Designing an antibody Fv against the SseB protein N-terminal domain-containing protein from Eubacteriales

Target sequence: MDEYKNFTEEMLKDGSTLCYLKHRFLSKKTREQLDWLLACLRDSVLIVPTLPVSGKPDFLESDDGVRFLPVFSQEKQLPPDYMEEFDLRRMGIEECVGLAKEYPDCSGLVLDGFTEAMIIEYDLTDAILRIPSRLHPKEEEKGDAEA

Starting Fv, numbered sequentially along each chain: VH: QVQLQQSDAELVKPGASVKISCKASGYKSTNYFVHWAKQKPEQGLEWIGYIIPEEGATKYNEKFKGKATLTADKSSSTAYMQLNSLTSEDSAVYFCKRTSSPHWGQGTTLTVSS VL: DIQMTQSPASLSVSVGETVTITCRASENVDKYLAWYQQKQGKSPQLLVYAASKLVDGVPSRFSGSGSGTQYSLKINSLQSEDFGSYYCQHAYNRIRTFGGGTRLEIK

Computed backbone of the complex, before any changes:
Amino acid sequence: MDEYKNFTEEMLKDGSTLCYLKHRFLSKKTREQLDWLLACLRDSVLIVPTLPVSGKPDFLESDDGVRFLPVFSQEKQLPPDYMEEFDLRRMGIEECVGLAKEYPDCSGLVLDGFTEAMIIEYDLTDAILRIPSRLHPKEEEKGDAEA
Amino acid sequence: QVQLQQSDAELVKPGASVKISCKASGYKSTNYFVHWAKQKPEQGLEWIGYIIPEEGATKYNEKFKGKATLTADKSSSTAYMQLNSLTSEDSAVYFCKRTSSPHWGQGTTLTVSS
Amino acid sequence: DIQMTQSPASLSVSVGETVTITCRASENVDKYLAWYQQKQGKSPQLLVYAASKLVDGVPSRFSGSGSGTQYSLKINSLQSEDFGSYYCQHAYNRIRTFGGGTRLEIK
């Protein structure tokens, strides 16, 4: 079960593949494990908690006072009351990065911040977004407009 | 690992006001809810309302509008509930609960006695 | 306002028995339902959230079920430490209305 390069929507549906690849990378930190993880993140749907009226996202603050947009691989990664208090939005990585950048004091994303957390700063999010999406390639068609 | 510490028990006279505090420690989240509930001796629990300290937004059970006022101090991670025009019906234990805590705070006993 | 009707109000049972406590909402609460245990003199402690999800550390003899307007908490093989009061609570639309409670007494 080590062939995740061609992720299907079904394989990524519940976030278990992403969570597994995150754990593998954090355990060994090899280039190959990172490449698999980033490819998975590119097409994953992440859970983002937002406030009910304003739509403002939650933030998690590091010990240094640095803030990150919390994103989650699975609902079980959230504290029990997040489902009751926040609106849980499902967003791809591109949308998550766009939302995070609306807030100048946000320095990136944190994946699964209450369990096995992974900080994803903007240099890494830029790297992820350079990977072509395999599941969401809608606007990738070649534009031969100069003809 | 959220820990909640509520202020000490209060003995007050009818007509007075009281302000009960709920301080959280061990937190990293910036946008959280603090809920309050009332429990009269040997009776059930009643939800009072919540505050979102980051935004100052509140929501109240209609039964407690005018009785309770919820505020917060973000810098000290402390939420407050003020109860006005106290009567014997306000004698109860008051609990706070915060996002990410599976438990309500330890409770603050309020006794309104003439 | 959504009303919560919890039954029974009290129950006297022996260690080892299985008990079921029910909670009926006047409107659909869409599984935004929690169960709390409260020992005398203590604060309420969360057992179950989202109708059926067990809080980490809560014994597996506890289980929650239900949807829509009807929900149940089941305690299999009751232990002496399980006595106390139990409350359902809906959390629909961030409102947190409690049921009337069930006092569980060990016979």
């Amino acid at each position: 079960m080590d062939e995740y390069k061609n992720f299907t929507e079904e394989m990524l549906k519940d976030g278990s593949t992403l969570c597994y690849l995150k754990h593998r990378f954090l355990s060994k930190k090899t280039r190959e494990q990172l490449d698999w993880l980033l490819a998975c993140l590119r097409d994953s749907v992440l859970i983002v908690p937002t406030l009910p009226v304003s739509g403002k996202p939650d933030f998690l603050e590091s010990d240094d006072g640095v803030r990150f947009l919390p994103v989650f691989s699975q609902e079980k990664q959230l504290p029990p009351d997040y489902m009751e208090e926040f609106d849980l939005r499902r967003m791809g990585i591109e949308e998550c990065v766009g939302l995070a950048k609306e807030y100048p004091d946000c320095s990136g994303l944190v994946l699964d911040g209450f369990t096995e957390a992974m900080i994803i700063e903007y240099d890494l999010t830029d790297a992820i977004l350079r990977i072509p999406s395999r599941l969401h390639p809608k606007e990738e068609e070649k534009g031969d407009a100069e003809a | 690992q959220v820990q909640l510490q509520q202020s000490d028990a209060e003995l007050v006279k009818p007509g007075a006001s009281v302000k009960i505090s709920c301080k959280a420690s061990g937190y990293k989240s910036t946008n959280y809810f603090v809920h309050w509930a009332k429990q009269k001796p040997e009776q059930g629990l009643e939800w009072i309302g919540y505050i979102i300290p980051e935004e100052g937004a509140t929501k109240y059970n209609e039964k407690f509008k005018g009785k309770a006022t919820l505020t917060a101090d973000k810098s000290s991670s402390t939420a407050y509930m003020q109860l006005n025009s106290l009567t014997s019906e306000d004698s109860a234990v008051y609990f706070c609960k915060r996002t990410s805590s599976p438990h309500w705070g330890q409770g603050t006993t309020l006794t309104v006695s003439s | 306002d959504i009303q919560m009707t919890q039954s029974p109000a009290s129950l006297s049972v022996s260690v080892g028995e299985t008990v079921t406590i029910t909670c009926r909402a006047s409107e659909n609460v869409d599984k935004y339902l929690a169960w709390y245990q409260q020992k005398q003199g203590k604060s309420p402690q969360l057992l179950v959230y989202a109708a059926s999800k067990l809080v980490d550390g809560v014994p597996s003899r506890f289980s929650g079920s239900g949807s829509g307007t009807q929900y149940s908490l089941k305690i299999n093989s009751l232990q002496s430490e399980d006595f106390g009061s139990y409350y359902c609570q809906h959390a629909y639309n961030r409102i947190r209305t409690f049921g009337g409670g069930t006092r569980l007494e060990i016979k």

All structures and binding effects described here are predicted by computation, not measured.

Variant 1. Heavy-chain E54D and light-chain Y32V alter the starting design, our initial reference. E54, in CDR-H2, forms a salt bridge with target K56; Y32, in CDR-L1, lies against target E84. The variant is expected to bind about as well as the reference and is not kept. Both contacts survive, suggesting that shorter side chains suffice here.

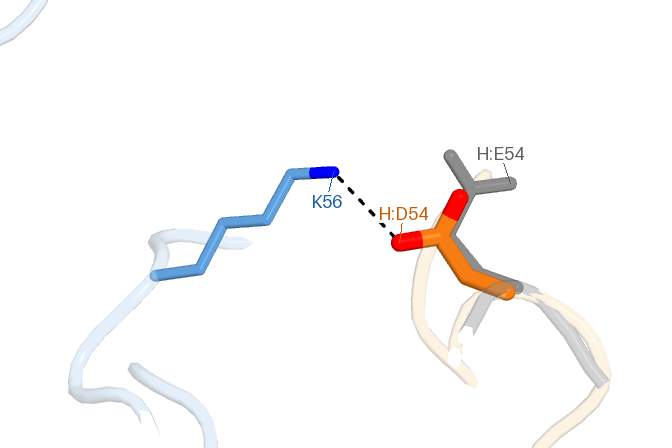
Heavy-chain E54D beside target K56, with the old side chain gray, the new one orange and target residues blue. The close-ups each come from a single predicted structure, whose polar contacts are dashed; the description keeps to bonds found in a majority of the models.

Variant 2. Heavy-chain T30L changes a CDR-H1 residue that hydrogen-bonds to target F59 and touches R67. Light-chain R94K changes a CDR-L3 residue contacting target P52, E85 and D87. Together they keep predicted affinity at baseline, and neither is retained. L30 loses the side-chain hydrogen bond but reaches target E61, while K94 holds only P52. Gains and losses may cancel.

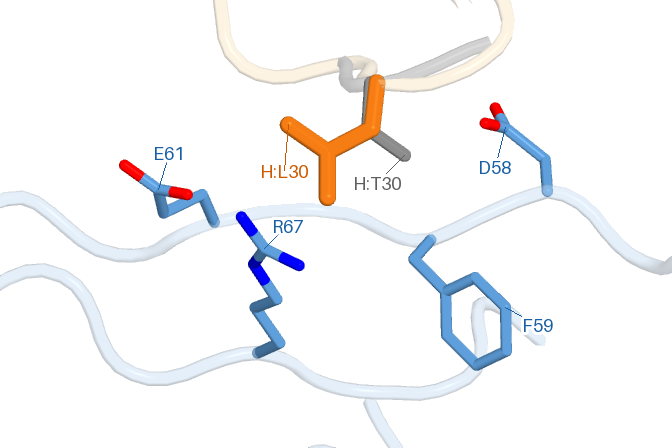
Heavy-chain T30L with target D58, F59, E61 and R67.

Variant 3. Heavy-chain S29D and F33M both fall in CDR-H1, where S29 hydrogen-bonds to target D58 and F33 covers target L51, P52 and E85. With both in place, the binder is predicted to match the reference, which stays. D29 puts negative charge beside D58, and M33 touches only E85. Small gains elsewhere may compensate, but the contacts do not readily explain the tie.

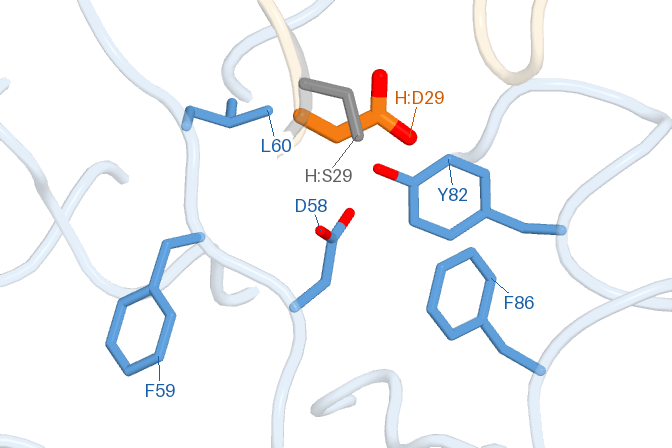
Heavy-chain S29D near target D58, F59 and L60.

Variant 4. Heavy-chain K28T changes a CDR-H1 residue paired backbone to backbone with target E61. Heavy-chain S100I, in CDR-H3, replaces a serine that touches target P79 and bonds through its backbone to D81. The predicted binding comparison is a tie, so the reference stands. Both backbone bonds persist, as they need no particular side chain. I100 exchanges P79 for target Y82 and F114, perhaps an even trade.

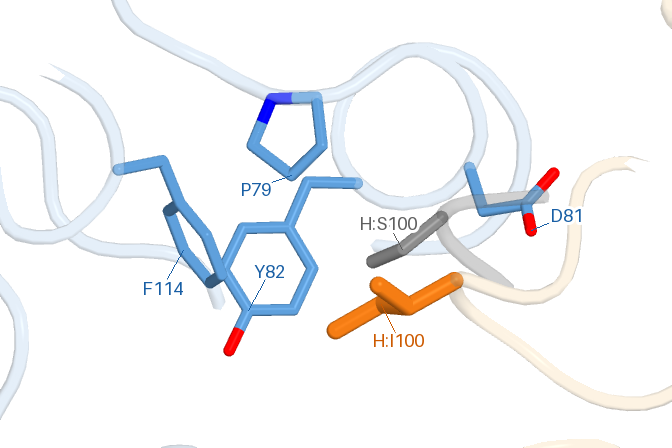
Heavy-chain S100I among target P79, D81, Y82 and F114.

Variant 5. Heavy-chain F33Y and T99Y change the ring over target L51, P52 and E85, and a CDR-H3 threonine that touches target Y82 and hydrogen-bonds to E85. Affinity is estimated to be lower than the reference's, and the pair is dropped. No reliable bound structure emerges. Crowding near E85 is plausible, but neither change can be singled out.

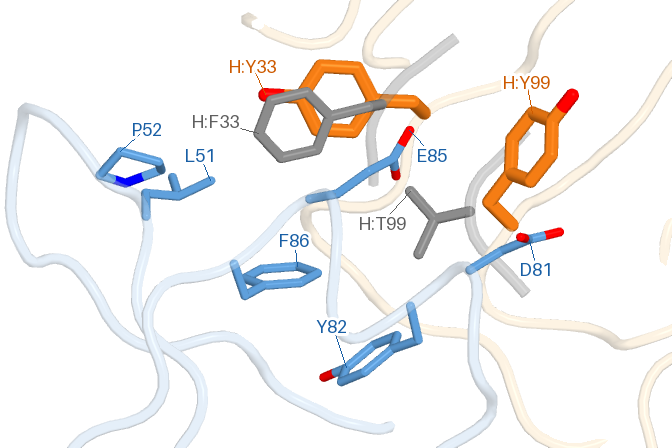
Heavy-chain T99Y and F33Y with target L51, P52, Y82 and E85.

Variant 6. Heavy-chain N31R replaces a CDR-H1 residue contacting target L51, P57 and D58; light-chain Y49V replaces a framework ring resting on target P80. The variant is predicted to perform worse than the reference and is set aside. Its placement is uncertain, so we can only suspect that arginine is too bulky or valine too short.

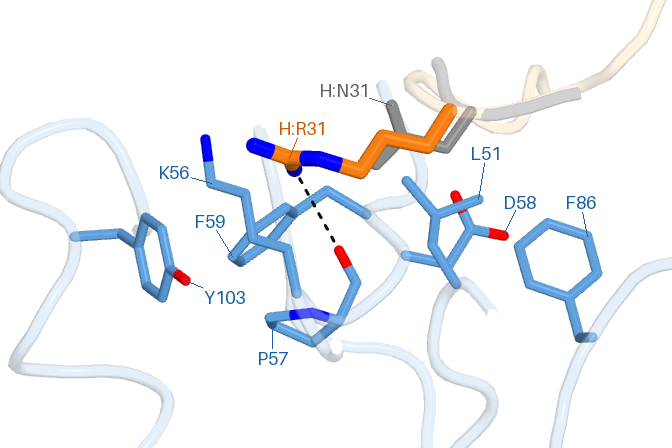
Heavy-chain N31R near target L51, P57 and D58.

Variant 7. Heavy-chain S29L and E55M replace hydrogen-bonding partners of target D58 and S54, respectively; E55, in CDR-H2, also touches target L51. The variant is expected to bind far less avidly than the reference and is discarded. Its bound arrangement is unresolved. Neither hydrophobic replacement can reproduce those polar bonds, which may explain the drop.

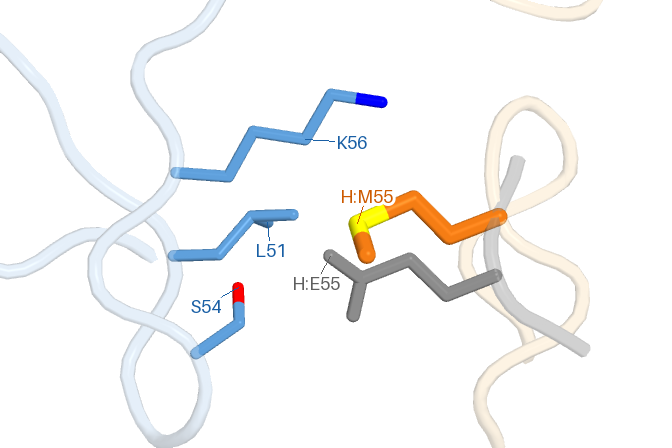
Heavy-chain E55M, laid onto the earlier design's pose, with target L51, S54 and K56.

Variant 8. Heavy-chain S100L revisits the serine beside target P79 and D81, while light-chain A91S changes a CDR-L3 alanine against target E84. The pair raises predicted affinity and becomes the reference. L100 keeps the D81 backbone bond and contacts target P79, Y82 and F114 together; S91 only grazes E84. Fuller hydrophobic packing is a plausible reason, although leucine is not tested alone.

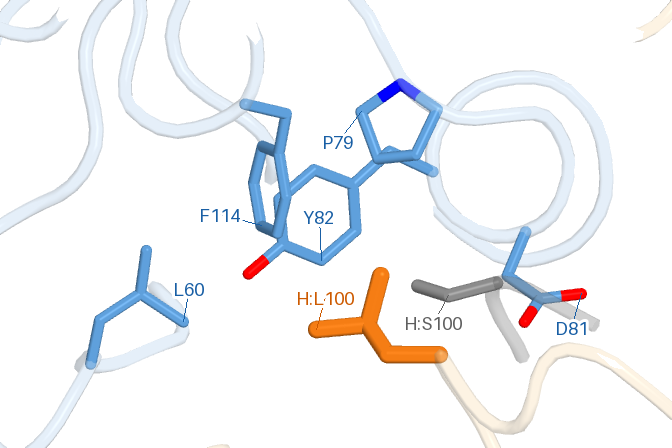
Heavy-chain S100L among target P79, D81, Y82 and F114.

Variant 9. Heavy-chain T30I replaces the threonine contacting target D58, F59 and R67. Light-chain R96F replaces a CDR-L3 arginine that initially formed salt bridges with target E84 and E85 but now scarcely reaches them. With these in place, the binder is predicted to outperform the reference, and both carry forward. I30 keeps its backbone bonds and adds target E61, while F96 lies against E84. Nonpolar packing may be worth more than the polar groups surrendered.

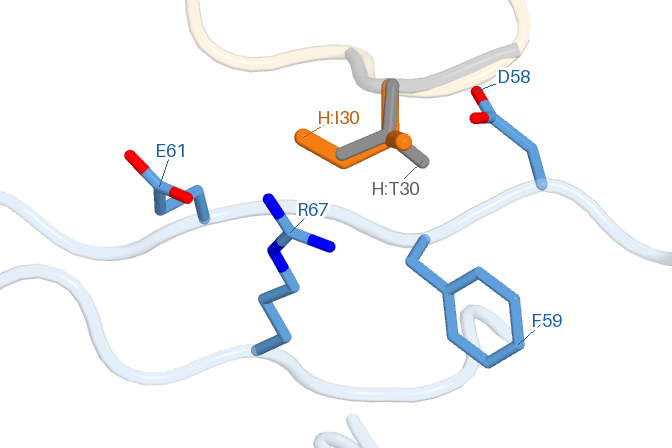
Heavy-chain T30I with target D58, F59, E61 and R67.

Variant 10. Heavy-chain F33K and light-chain F96Y change two rings, the first on target L51, P52, E85 and F86, the second on target E84. In predicted binding, the advantage goes to the reference, which stays. K33 gains a salt bridge and Y96 a hydrogen bond, both with E85, but the old packing disappears and some CDR-H1 contacts go too. The polar bonds apparently cannot repay those losses.

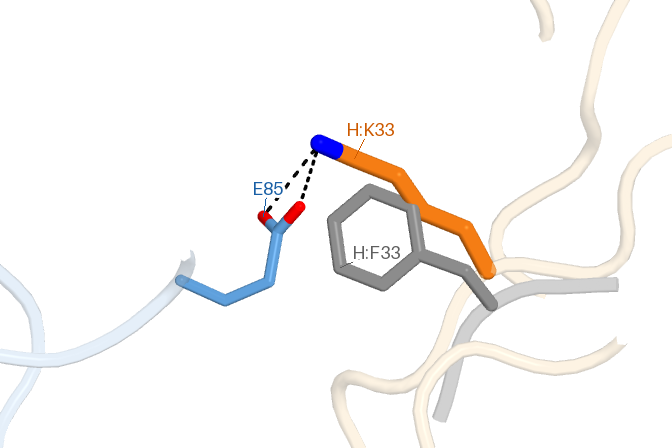
Heavy-chain F33K beside target E85, with the old binder laid onto the new pose.

Variant 11. Heavy-chain I30T reverts the residue lying on target F59, E61 and R67. Light-chain R94G removes the side chain contacting target P52, E85, F86 and D87. Estimated affinity is lower than the reference's, so neither is kept. T30 gains hydrogen bonds but no longer packs against F59 or E61, and G94 makes no lasting contact. Either loss could be responsible.

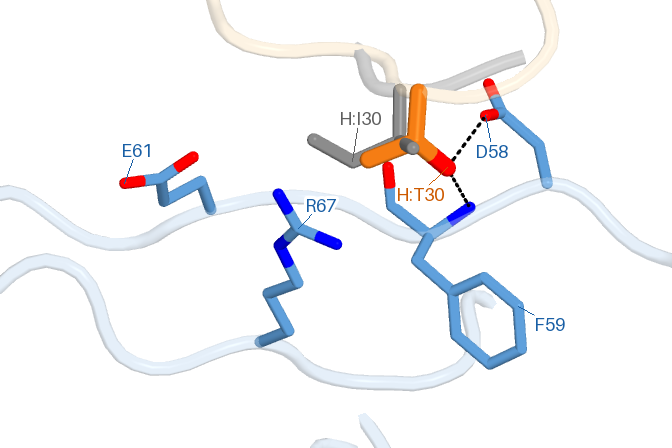
Heavy-chain I30T with target D58, F59, E61 and R67.

Variant 12. Heavy-chain F33H and light-chain F96V again replace the rings on the target's P52 patch and E84. The variant is predicted to perform worse than the reference and is dropped. H33 only brushes target E85, V96 loses steady contact, and the binder shifts. The smaller side chains probably fill these sites less well.

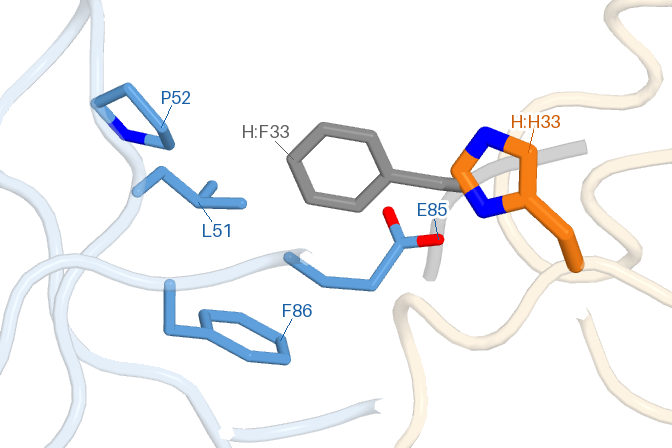
Heavy-chain F33H with target L51, P52, E85 and F86.

Variant 13. Heavy-chain S29Y replaces the serine bonded to target D58; light-chain A34S changes a CDR-L1 residue at the fringe of target E84. The variant is predicted to bind less avidly than the reference, which remains. S34 gains a hydrogen bond to E84, but Y29 makes only glancing contact, and CDR-H1 loses its backbone pairing with target F59 and E61. Bulk at position 29 may displace the loop, consistent with variant 7.

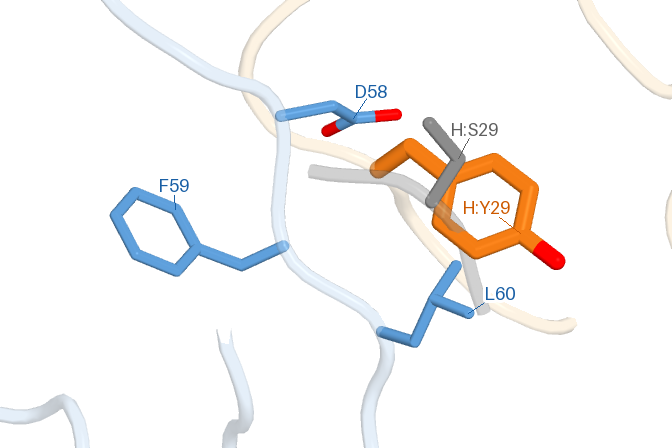
Heavy-chain S29Y near target D58, F59 and L60.

Variant 14. Heavy-chain F33H, at the ring covering target L51, P52, E85 and F86, now accompanies light-chain Y32W, where tyrosine skims target M83. The pair lowers predicted affinity and is not retained. W32 settles against M83, but H33 gives up L51 and P52, and light-chain R94 releases target E85. Histidine may be too polar for this patch, though it is never tested alone.

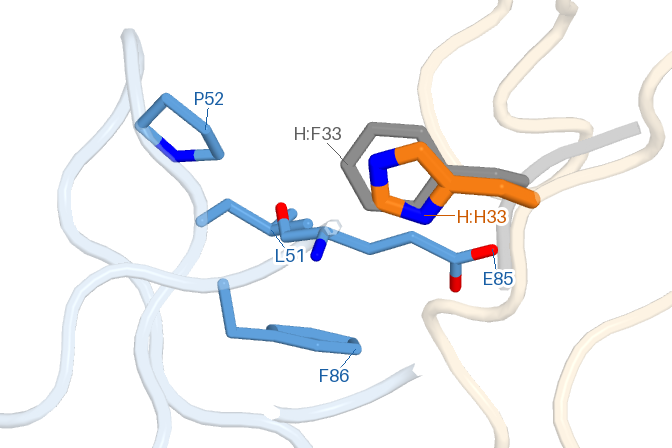
Heavy-chain F33H beside target L51, P52, E85 and F86.

Variant 15. Heavy-chain L100F changes the leucine among target P79, Y82 and F114; light-chain Y32I changes the tyrosine skimming target M83. With both in place, the binder is expected to match the reference, which stands. F100 keeps leucine's contacts and adds packing against target D81, while I32 remains peripheral. Leucine seems already large enough.

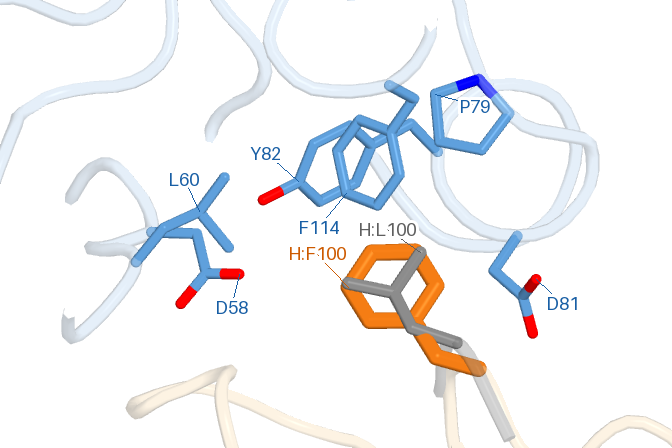
Heavy-chain L100F among target P79, D81, Y82 and F114.

Variant 16. Heavy-chain K28T replaces a lysine that pairs with the target E61 backbone and now forms a salt bridge with target D63. Heavy-chain N31G removes the side chain touching target L51, P57 and D58. In predicted binding, the advantage goes to the variant, which becomes the reference. Only the backbone bonds to E61 and D58 remain at these positions, while heavy-chain I52 moves from target L51 to P52. The contacts do not explain the gain; glycine may let the loop settle more comfortably.

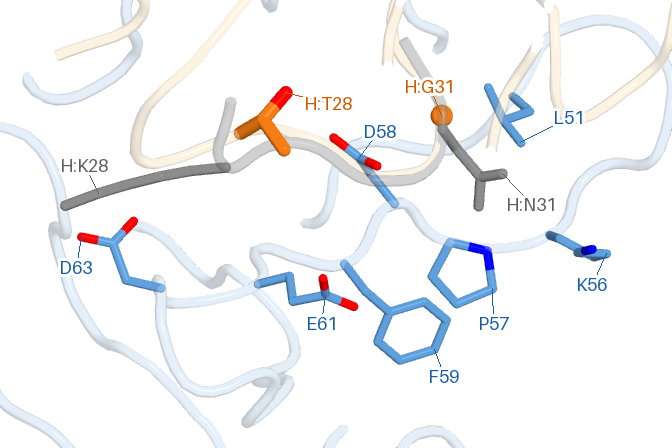
Heavy-chain N31G and K28T with target L51, P57, D58, E61 and D63.

Variant 16 is the best design overall, predicted to bind far better than the start. It carries heavy-chain K28T, T30I, N31G and S100L, and light-chain A91S and R96F.

Final sequence: VH: QVQLQQSDAELVKPGASVKISCKASGYTSIGYFVHWAKQKPEQGLEWIGYIIPEEGATKYNEKFKGKATLTADKSSSTAYMQLNSLTSEDSAVYFCKRTLSPHWGQGTTLTVSS VL: DIQMTQSPASLSVSVGETVTITCRASENVDKYLAWYQQKQGKSPQLLVYAASKLVDGVPSRFSGSGSGTQYSLKINSLQSEDFGSYYCQHSYNRIFTFGGGTRLEIK

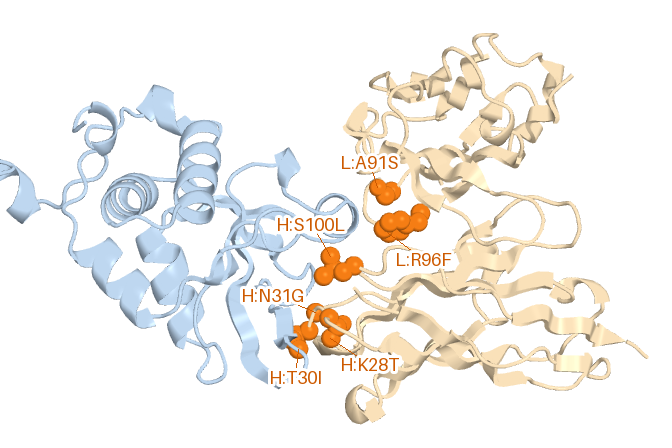
The final complex, with the target pale blue, the binder pale orange and side chains that differ from the start as orange spheres.

What does this target want? Since changes come in pairs, each preference is an inference. The predictions favor a CDR-H1 whose backbone pairs with target D58, F59 and E61, with a small polar residue at heavy-chain 29, isoleucine at 30 and glycine at 31. They favor hydrophobic side chains at three further sites: phenylalanine at heavy-chain 33 over target P52 and F86 (methionine is tolerated), leucine or phenylalanine at heavy-chain 100 against target P79 and F114, and phenylalanine at light-chain 96 against target E84.

Polar contacts complete the modelled interface. Heavy-chain H35 and T99 bond to target E85, heavy-chain K97 to target D81, heavy-chain E55 to target S54, and light-chain R94 to target D87, although lysine is tolerated at 94. Light-chain L46 and Y49 cover target P80.

The predictions argue against bulk at heavy-chain 29, 31 and 99, polar replacements at heavy-chain 33, and stripping back light-chain 49, 94 or 96. Although the target's surface is acidic, they do not favor trading established packing for another salt bridge.